Q: The target is galectin from Gadus, with this sequence: MADMLVKNRPLRVGETLTITGIPKTNVQRFVVNISSGVDHALHMSVQFHGAVIYNSYQGGVWGDEVRHGGFPFKYDKLFKFTISLTLEEFLVVLSDGSEIHFPNRLGASEYKDFSFDEGVLIRSFEIN

The starting minibinder is: MTTISYDLEELKELAASGEAKAQVIDDDGNIVYLMADDDGDYFTVDAQGVIEFLDDEEVAKLL

Predicted starting complex, target first:
């Protein structure tokens, strides 16, 4: 069940998405998707055993997973991270300063659908 | 430069308190509120946490 969906609001090349939120107590994970239709240009899985896993989903197939950076997430505590888009990549910057360079495998110049799933309260969604 | 900020719980409170520009009852009987962001872009928000941005033609149908 989605905690929040934002539809038809483009994040364009050169823009940055800033998210703040609070993970719900004792969830196994929460998920952020940046999507085009049924495909996910970025699937960000924040797993509370201590890993953030990044992938893409295109044509019914998951791509190669990326795992890089820290884990600055705690139950019931406000987090902040940014996602910046270029034609080449999503740059994810976590609140501990970790930088994750995830390729823009779908290759679009904008993505306009976002989901937040499985156990997160989103406090702000900003594109700038 | 475009800046849009959404706090879903605040949006629900503002919509329910009369800050919505319009409201519609969908086919399932749920209330959908028309809101505007700080840049003047219009979007709908429903009780399920779905936010959807609308073009000018879609907005005109709700106003």
């Amino acid at each position: 069940m989605a905690d929040m969906l934002v539809k038809n609001r483009p994040l364009r090349v050169g823009e940055t998405l800033t998210i703040t939120g609070i993970p719900k107590t004792n969830v196994q994970r929460f998920v952020v998707n940046i999507s085009s239709g049924v495909d996910h240009a970025l699937h960000m899985s924040v797993q509370f055993h201590g890993a953030v896993i990044y992938n893409s989903y295109q044509g019914g197939v998951w791509g190669d997973e990326v795992r890089h950076g820290g884990f600055p997430f705690k139950y019931d505590k406000l987090f902040k991270f940014t996602i910046s888009l270029t034609l080449e990549e999503f740059l994810v910057v976590l609140s501990d300063g970790s930088e994750i360079h995830f390729p823009n495998r779908l290759g679009a110049s904008e993505y306009k659908d976002f989901s937040f799933d499985e156990g997160v309260l989103i406090r702000s969604f900003e594109i700038n | 430069m475009t800046t849009i900020s959404y706090d879903l719980e605040e949006l629900k409170e503002l919509a329910a308190s009369g800050e919505a520009k319009a409201q519609v009852i969908d086919d399932d009987g749920n209330i959908v509120y028309l809101m505007a962001d700080d840049d003047g872009d219009y979007f709908t928000v429903d009780a399920q946490g779905v936010i959807e941005f609308l073009d000018d033609e879609e907005v005109a149908k709700l106003l």

A: The structures and binding outcomes discussed here are all computed predictions, not measurements.

Q: Would you expect Y to E at binder position 6 to loosen its hold on the target?

A: No, the predicted hold tightens. In this binder loop, Y6 rests against target F125, whereas E6 only brushes target R123. A negative charge near that arginine may suit the site better than an aromatic ring. Elsewhere, binder V50 gains contact with target K7, and binder G49 loses a backbone hydrogen bond to target L5. This becomes the reference, the design that further changes build on.

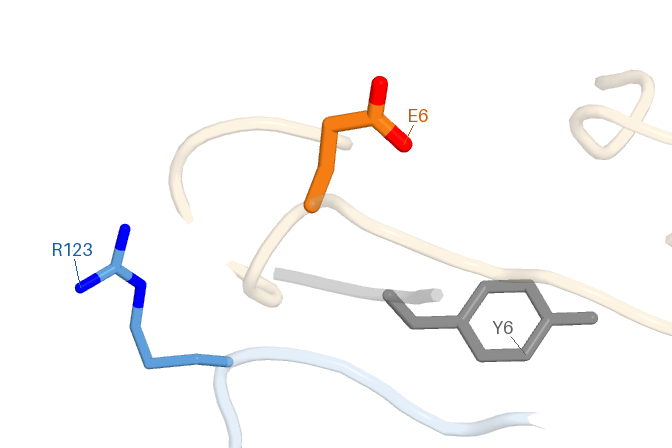
Y to E at position 6 near target R123, with the old binder overlaid on the new pose, the old side chain gray, the new orange and target residues blue. These views use one predicted model apiece and draw its polar contacts as dashes; the text counts only contacts that most of the models share.

Q: Do E to L at position 6, E to R at 52 and F to H at 53 together raise, lower or preserve binding?

A: They sharply lower predicted binding, leaving no reliable pose. In the reference, binder E52 lies against target K7, and binder F53 against target V6 and R9. Removing two negative charges and adding a positive one may clash with this basic surface, though no change is isolated.

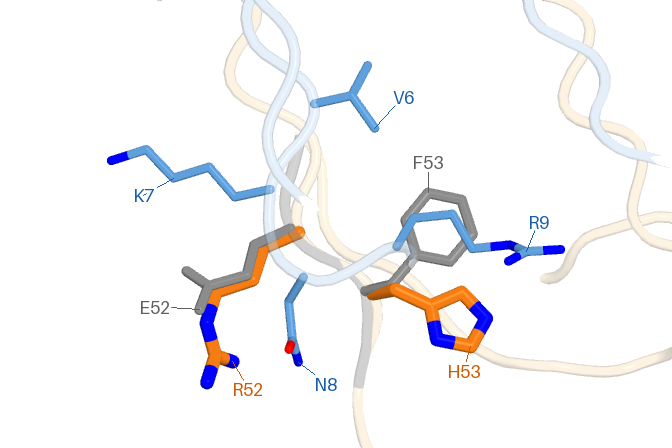
F to H at 53 and E to R at 52, with target V6, K7, N8 and R9.

Q: Would M to K at position 1 help or hurt the interaction?

A: Neither, really, in the prediction, so the reference keeps M1. Both side chains lean on target N128 from the binder's tip, suggesting that either long, flexible residue can serve.

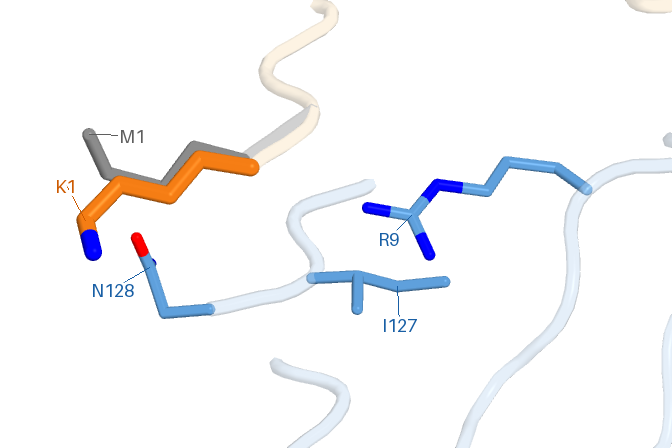
M to K at position 1, with target R9, I127 and N128.

Q: Would a variant with I to Y at position 4, V to W at 50 and F to W at 53 outcompete the reference?

A: No, it is predicted to lose badly, with no convincing placement. In the reference, binder I4 and F53 pair their backbones with target F125 and K7 respectively, while binder V50 touches target L5 and K7. Three bulkier side chains may crowd these paired strands.

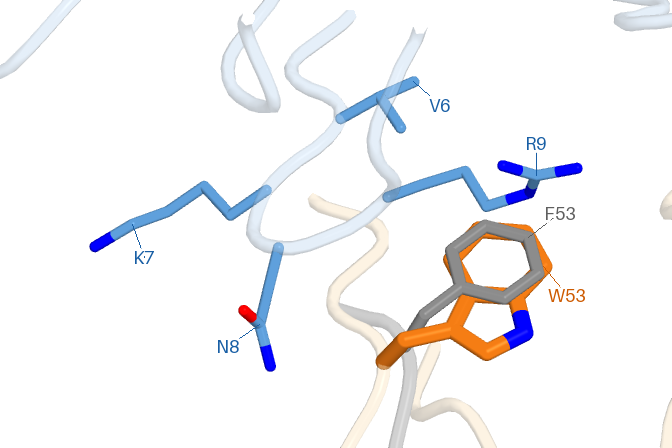
F to W at position 53, with target V6, K7, N8 and R9.

Q: Do M to R at position 1, E to Y at 52 and F to R at 53 strengthen the hold?

A: No, modelled binding gets far weaker, and the pose is uncertain. The original residues touch target N128, K7, V6 and R9. Added positive charge may be unwelcome beside target K7 and R9, and losing the binder's F53 ring could also matter.

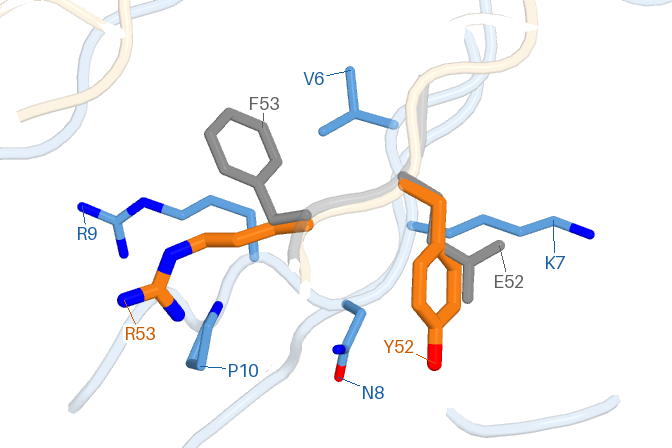
F to R at 53 and E to Y at 52, with target V6 through P10.

Q: Would you expect T to N at position 2, L to I at 8 and E to W at 52 to loosen the hold?

A: Yes, the predicted hold loosens greatly, with no dependable pose. In the reference, binder T2 hydrogen-bonds to target R9 and pairs its backbone with target I127. Asparagine may disturb that arrangement, but the changes near target D3, M4 and K7 could equally be responsible.

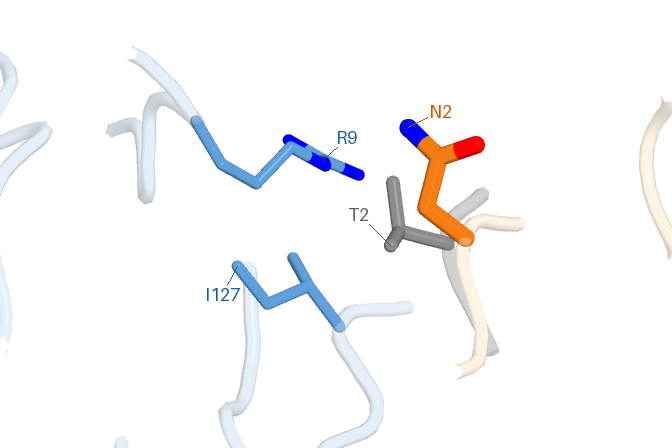
T to N at position 2, with target R9 and I127.

Q: Does V to H at position 50 raise, lower or preserve binding?

A: It lowers predicted binding. Valine on this binder strand touches target L5 and K7, while histidine keeps only L5. Binder G49 regains its backbone bond to target L5, without making up the difference. Compact, strand-favoring valine probably fits better here.

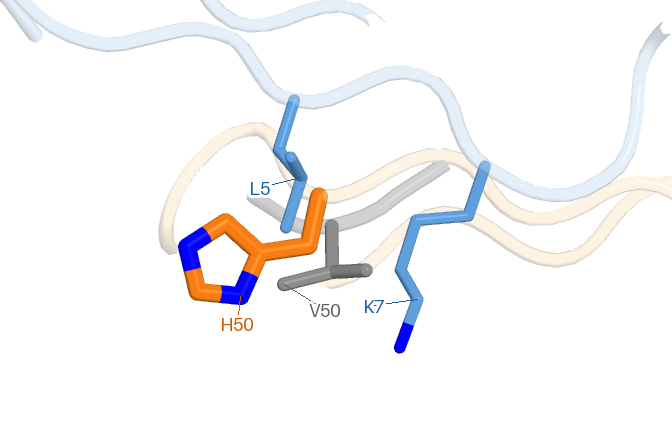
V to H at position 50, with target L5 and K7.

Q: Would L to F at position 8, E to N at 19 and D to N at 41 help or hurt?

A: They hurt the modelled interaction. On the binder's first helix, L8 grazes target D3 and M4, while F8 grazes target D3 and I122. Binder positions 19 and 41 make no lasting target contact either way, so the contacts offer little explanation.

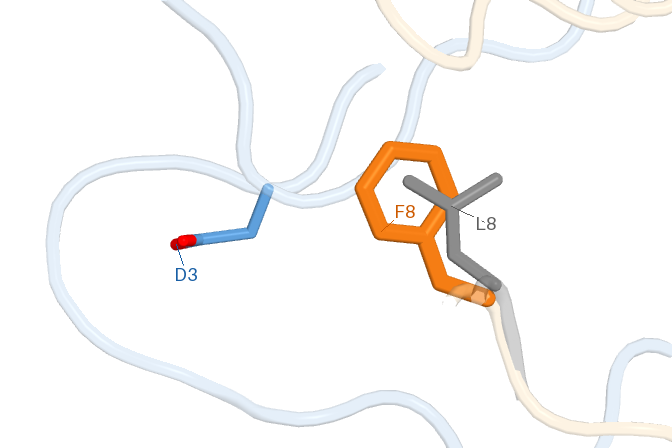
L to F at position 8, with target D3.

Q: Would a variant with I to S at position 51 outcompete the reference?

A: No, it is expected to lose heavily, and cannot be placed reliably. Binder I51 nestles against target M4 and V6 while its backbone bonds to target L5 and K7. Small, polar serine probably removes the hydrophobic support for that strand pairing.

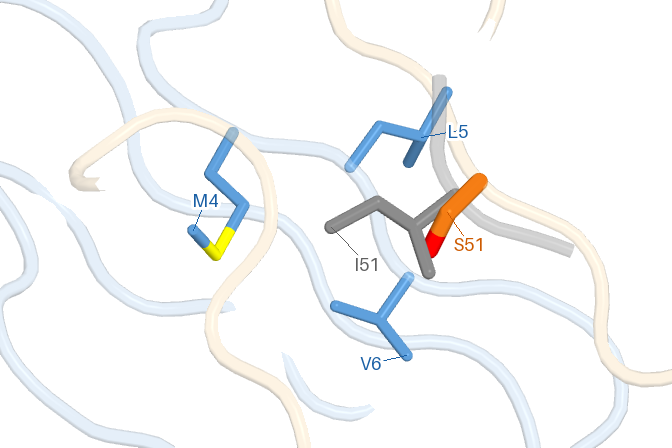
I to S at position 51, overlaid on the earlier design's pose, with target M4, L5 and V6.

Q: Do I to V at position 4, E to M at 6 and F to Y at 53 strengthen the hold?

A: No, predicted binding weakens. Binder V4 rests on target F125, but the backbone bond shifts from there to target E126. Binder M6 still brushes target R123, without glutamate's charge, and Y53 trades packing against target V6 for N8. Hydrogen bonds appear elsewhere, yet binder D7 and V50 lose their packing against target L121 and K7. The lost packing and charge may outweigh those bonds.

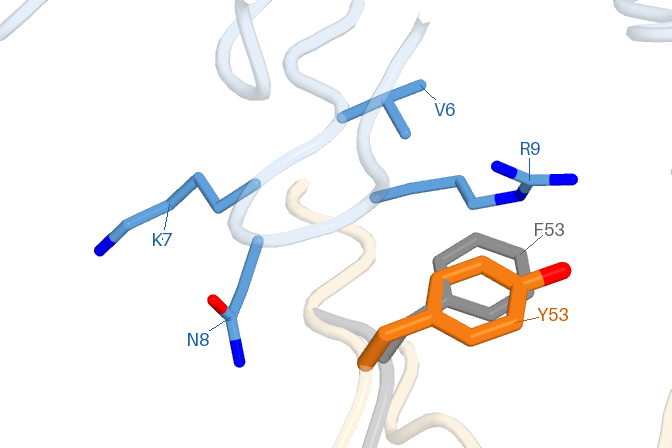
F to Y at position 53, with target V6, K7, N8 and R9.

Q: Would you expect T to S at position 2, T to N at 3 and V to E at 50 to loosen the hold?

A: Yes, the computed hold is far looser, and no clear pose emerges. In the reference, the two threonines meet target R9, E126 and I127, and the valine meets target L5 and K7. Each change removes a beta-branched side chain, which may destabilize the binder's contact strands.

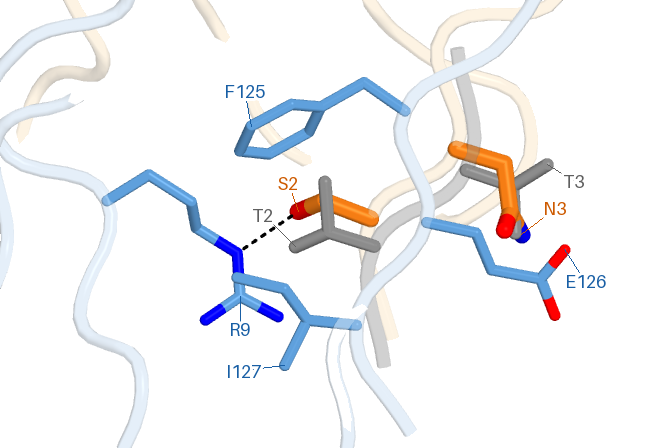
T to S at 2 and T to N at 3, with target R9, F125, E126 and I127.

Q: Do I to V at position 4, D to S at 7 and L to A at 8 raise, lower or preserve binding?

A: They lower it in the prediction. Binder V4 keeps the backbone bond to target F125. However, D7's firm contact with target L121 gives way to glancing touches there and nearby, and A8 brushes target M4 but no longer D3. Shrinking all three may leave the interface underfilled.

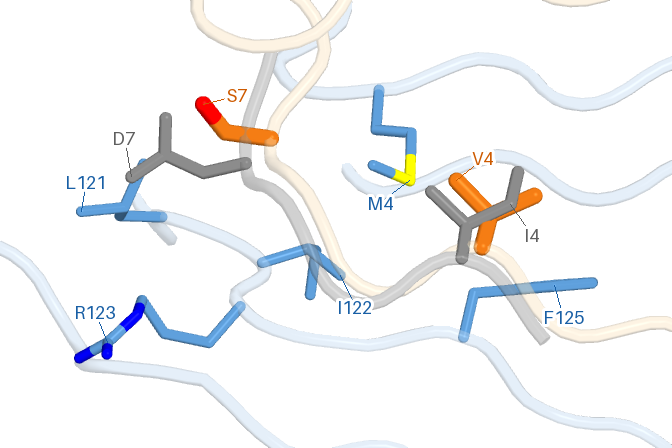
D to S at 7 and I to V at 4, with target M4, L121, I122, R123 and F125.

Q: Would T to Y at position 3, D to W at 7 and I to W at 51 help or hurt?

A: They hurt predicted binding severely, leaving the pose unresolved. In the reference, binder T3 meets target E126, D7 meets target L121, and I51 meets target M4 and V6. There may be too little room for these large rings.

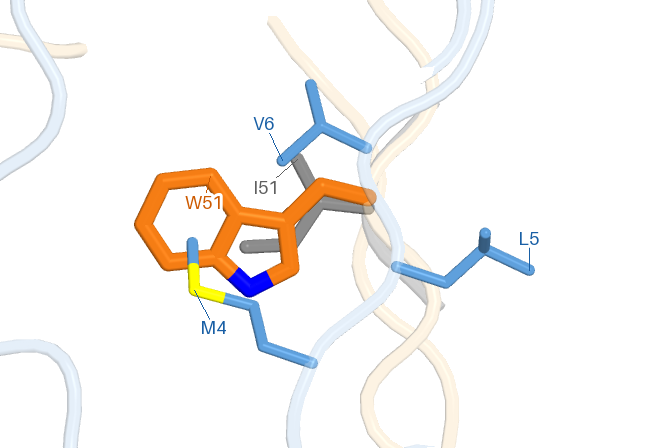
I to W at position 51, with target M4, L5 and V6.

Q: Would a variant with M to K at position 1, S to N at 5 and G to N at 49 outcompete the reference?

A: Yes, by a wide predicted margin, and it becomes the reference. Binder G49 only skims target L5, whereas N49 pairs backbones with it and hydrogen-bonds to the backbone of target A2. Binder L8 also settles against target M4. Binder K1 lightly touches target R9, I127 and N128, and N5, like serine, brushes target R123 and S124. The new bonds may contribute, but this round cannot divide the credit.

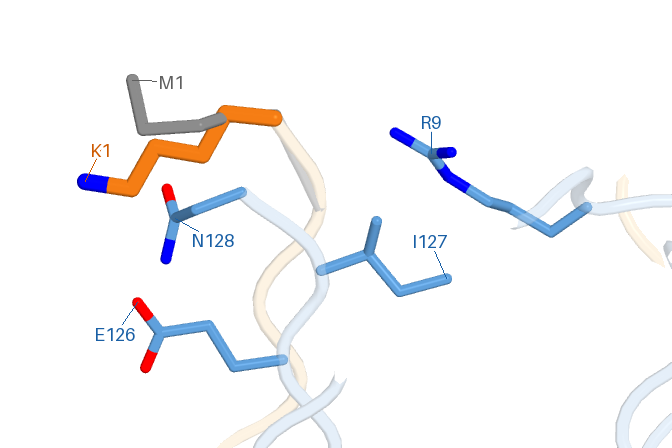
M to K at position 1, with target R9, E126, I127 and N128.

Q: Does changing N back to S at position 5 strengthen the hold?

A: No, predicted binding gets far weaker. This isolates binder N5 as important to the reference. Both residues only graze target R123 and S124, so the contacts do not reveal why.

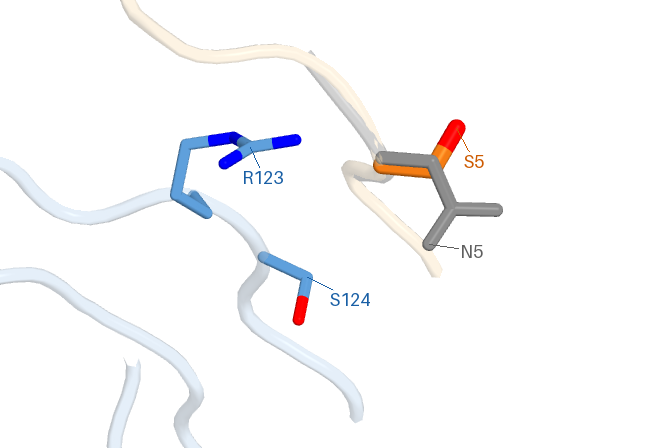
N to S at position 5, with target R123 and S124.

Q: Would you expect L to V at position 8 to loosen the hold?

A: No, the modelled hold tightens, and V8 joins the reference. Leucine presses against target M4, while valine just brushes target D3, and binder N49 gains contact with that same D3. The shorter side chain may let the target's N-terminal segment settle closer to N49.

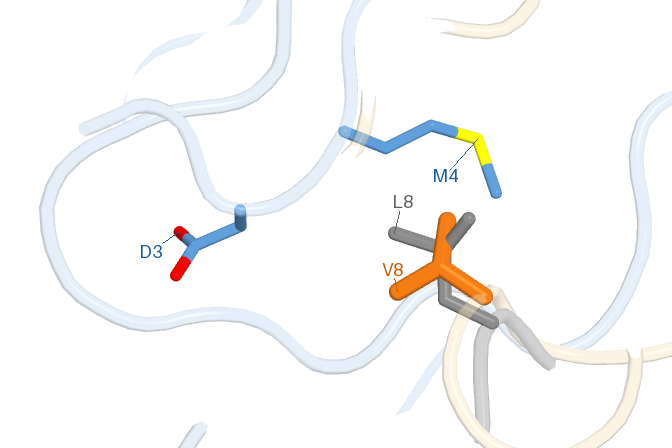
L to V at position 8, with target D3 and M4.

Q: Does E to F at position 6 raise, lower or preserve binding?

A: It greatly lowers predicted binding. Binder E6 lightly touches target M4, I122 and R123. Phenylalanine sits firmly against target M4, but binder N49 loses its packing against target D3. As in the first round, glutamate seems to suit this loop better than an aromatic ring.

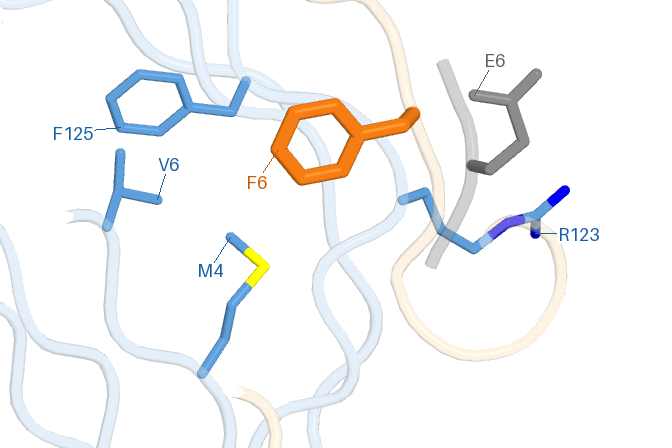
E to F at position 6, with target M4, V6, R123 and F125.

Q: Would N to W at position 5 help or hurt?

A: It badly hurts the predicted interaction. Both residues skim target R123 and S124, but binder Q48 loses contact with target M1, and binder N49 loses its bond to target A2 and its packing against target D3. Since serine also fares poorly, asparagine's particular size and polarity may matter.

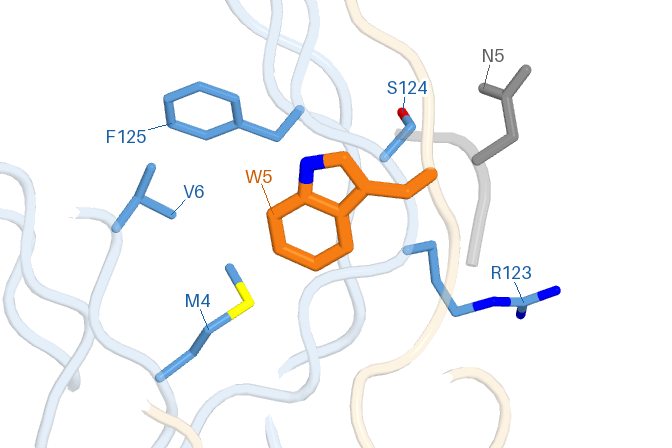
N to W at position 5, with target M4, V6, R123, S124 and F125.

Q: Which design is best overall?

A: The binder carrying K1, N5, E6, V8 and N49, which has a confidently modelled interface and far better predicted binding than the start: KTTINEDVEELKELAASGEAKAQVIDDDGNIVYLMADDDGDYFTVDAQNVIEFLDDEEVAKLL

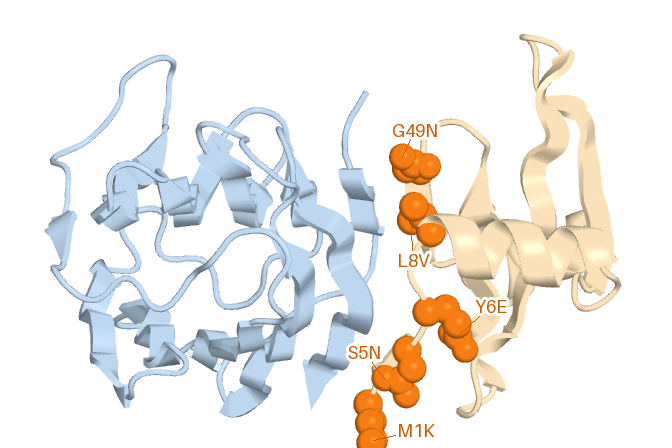
The whole final complex, with the target pale blue, the binder pale orange and side chains that differ from the start as orange spheres.

Q: What does this target want from a binder?

A: The predictions favor two binder strands pairing with the target's backbone. On one, T2 and I4 bond to target I127 and F125. On the other, N49 offers a polar side chain to the backbone of target A2 and D3, compact V50 lies against target L5 and K7, and hydrophobic I51 covers target M4 and V6. Binder E52 puts an acid beside target K7, and F53 a ring against target V6 and R9. Of these positions, only 50 and 51 are tested singly.

Nearby on the binder, the predictions favor asparagine at 5, glutamate at 6 and valine at 8 despite their light contacts, while position 1 accepts methionine or lysine. They argue against serine or tryptophan at 5, aromatics at 6, histidine at 50 and serine at 51. Less certainly, because those changes come in groups, they also disfavor bulkier rings along the contact strands and added positive charge facing target K7 and R9.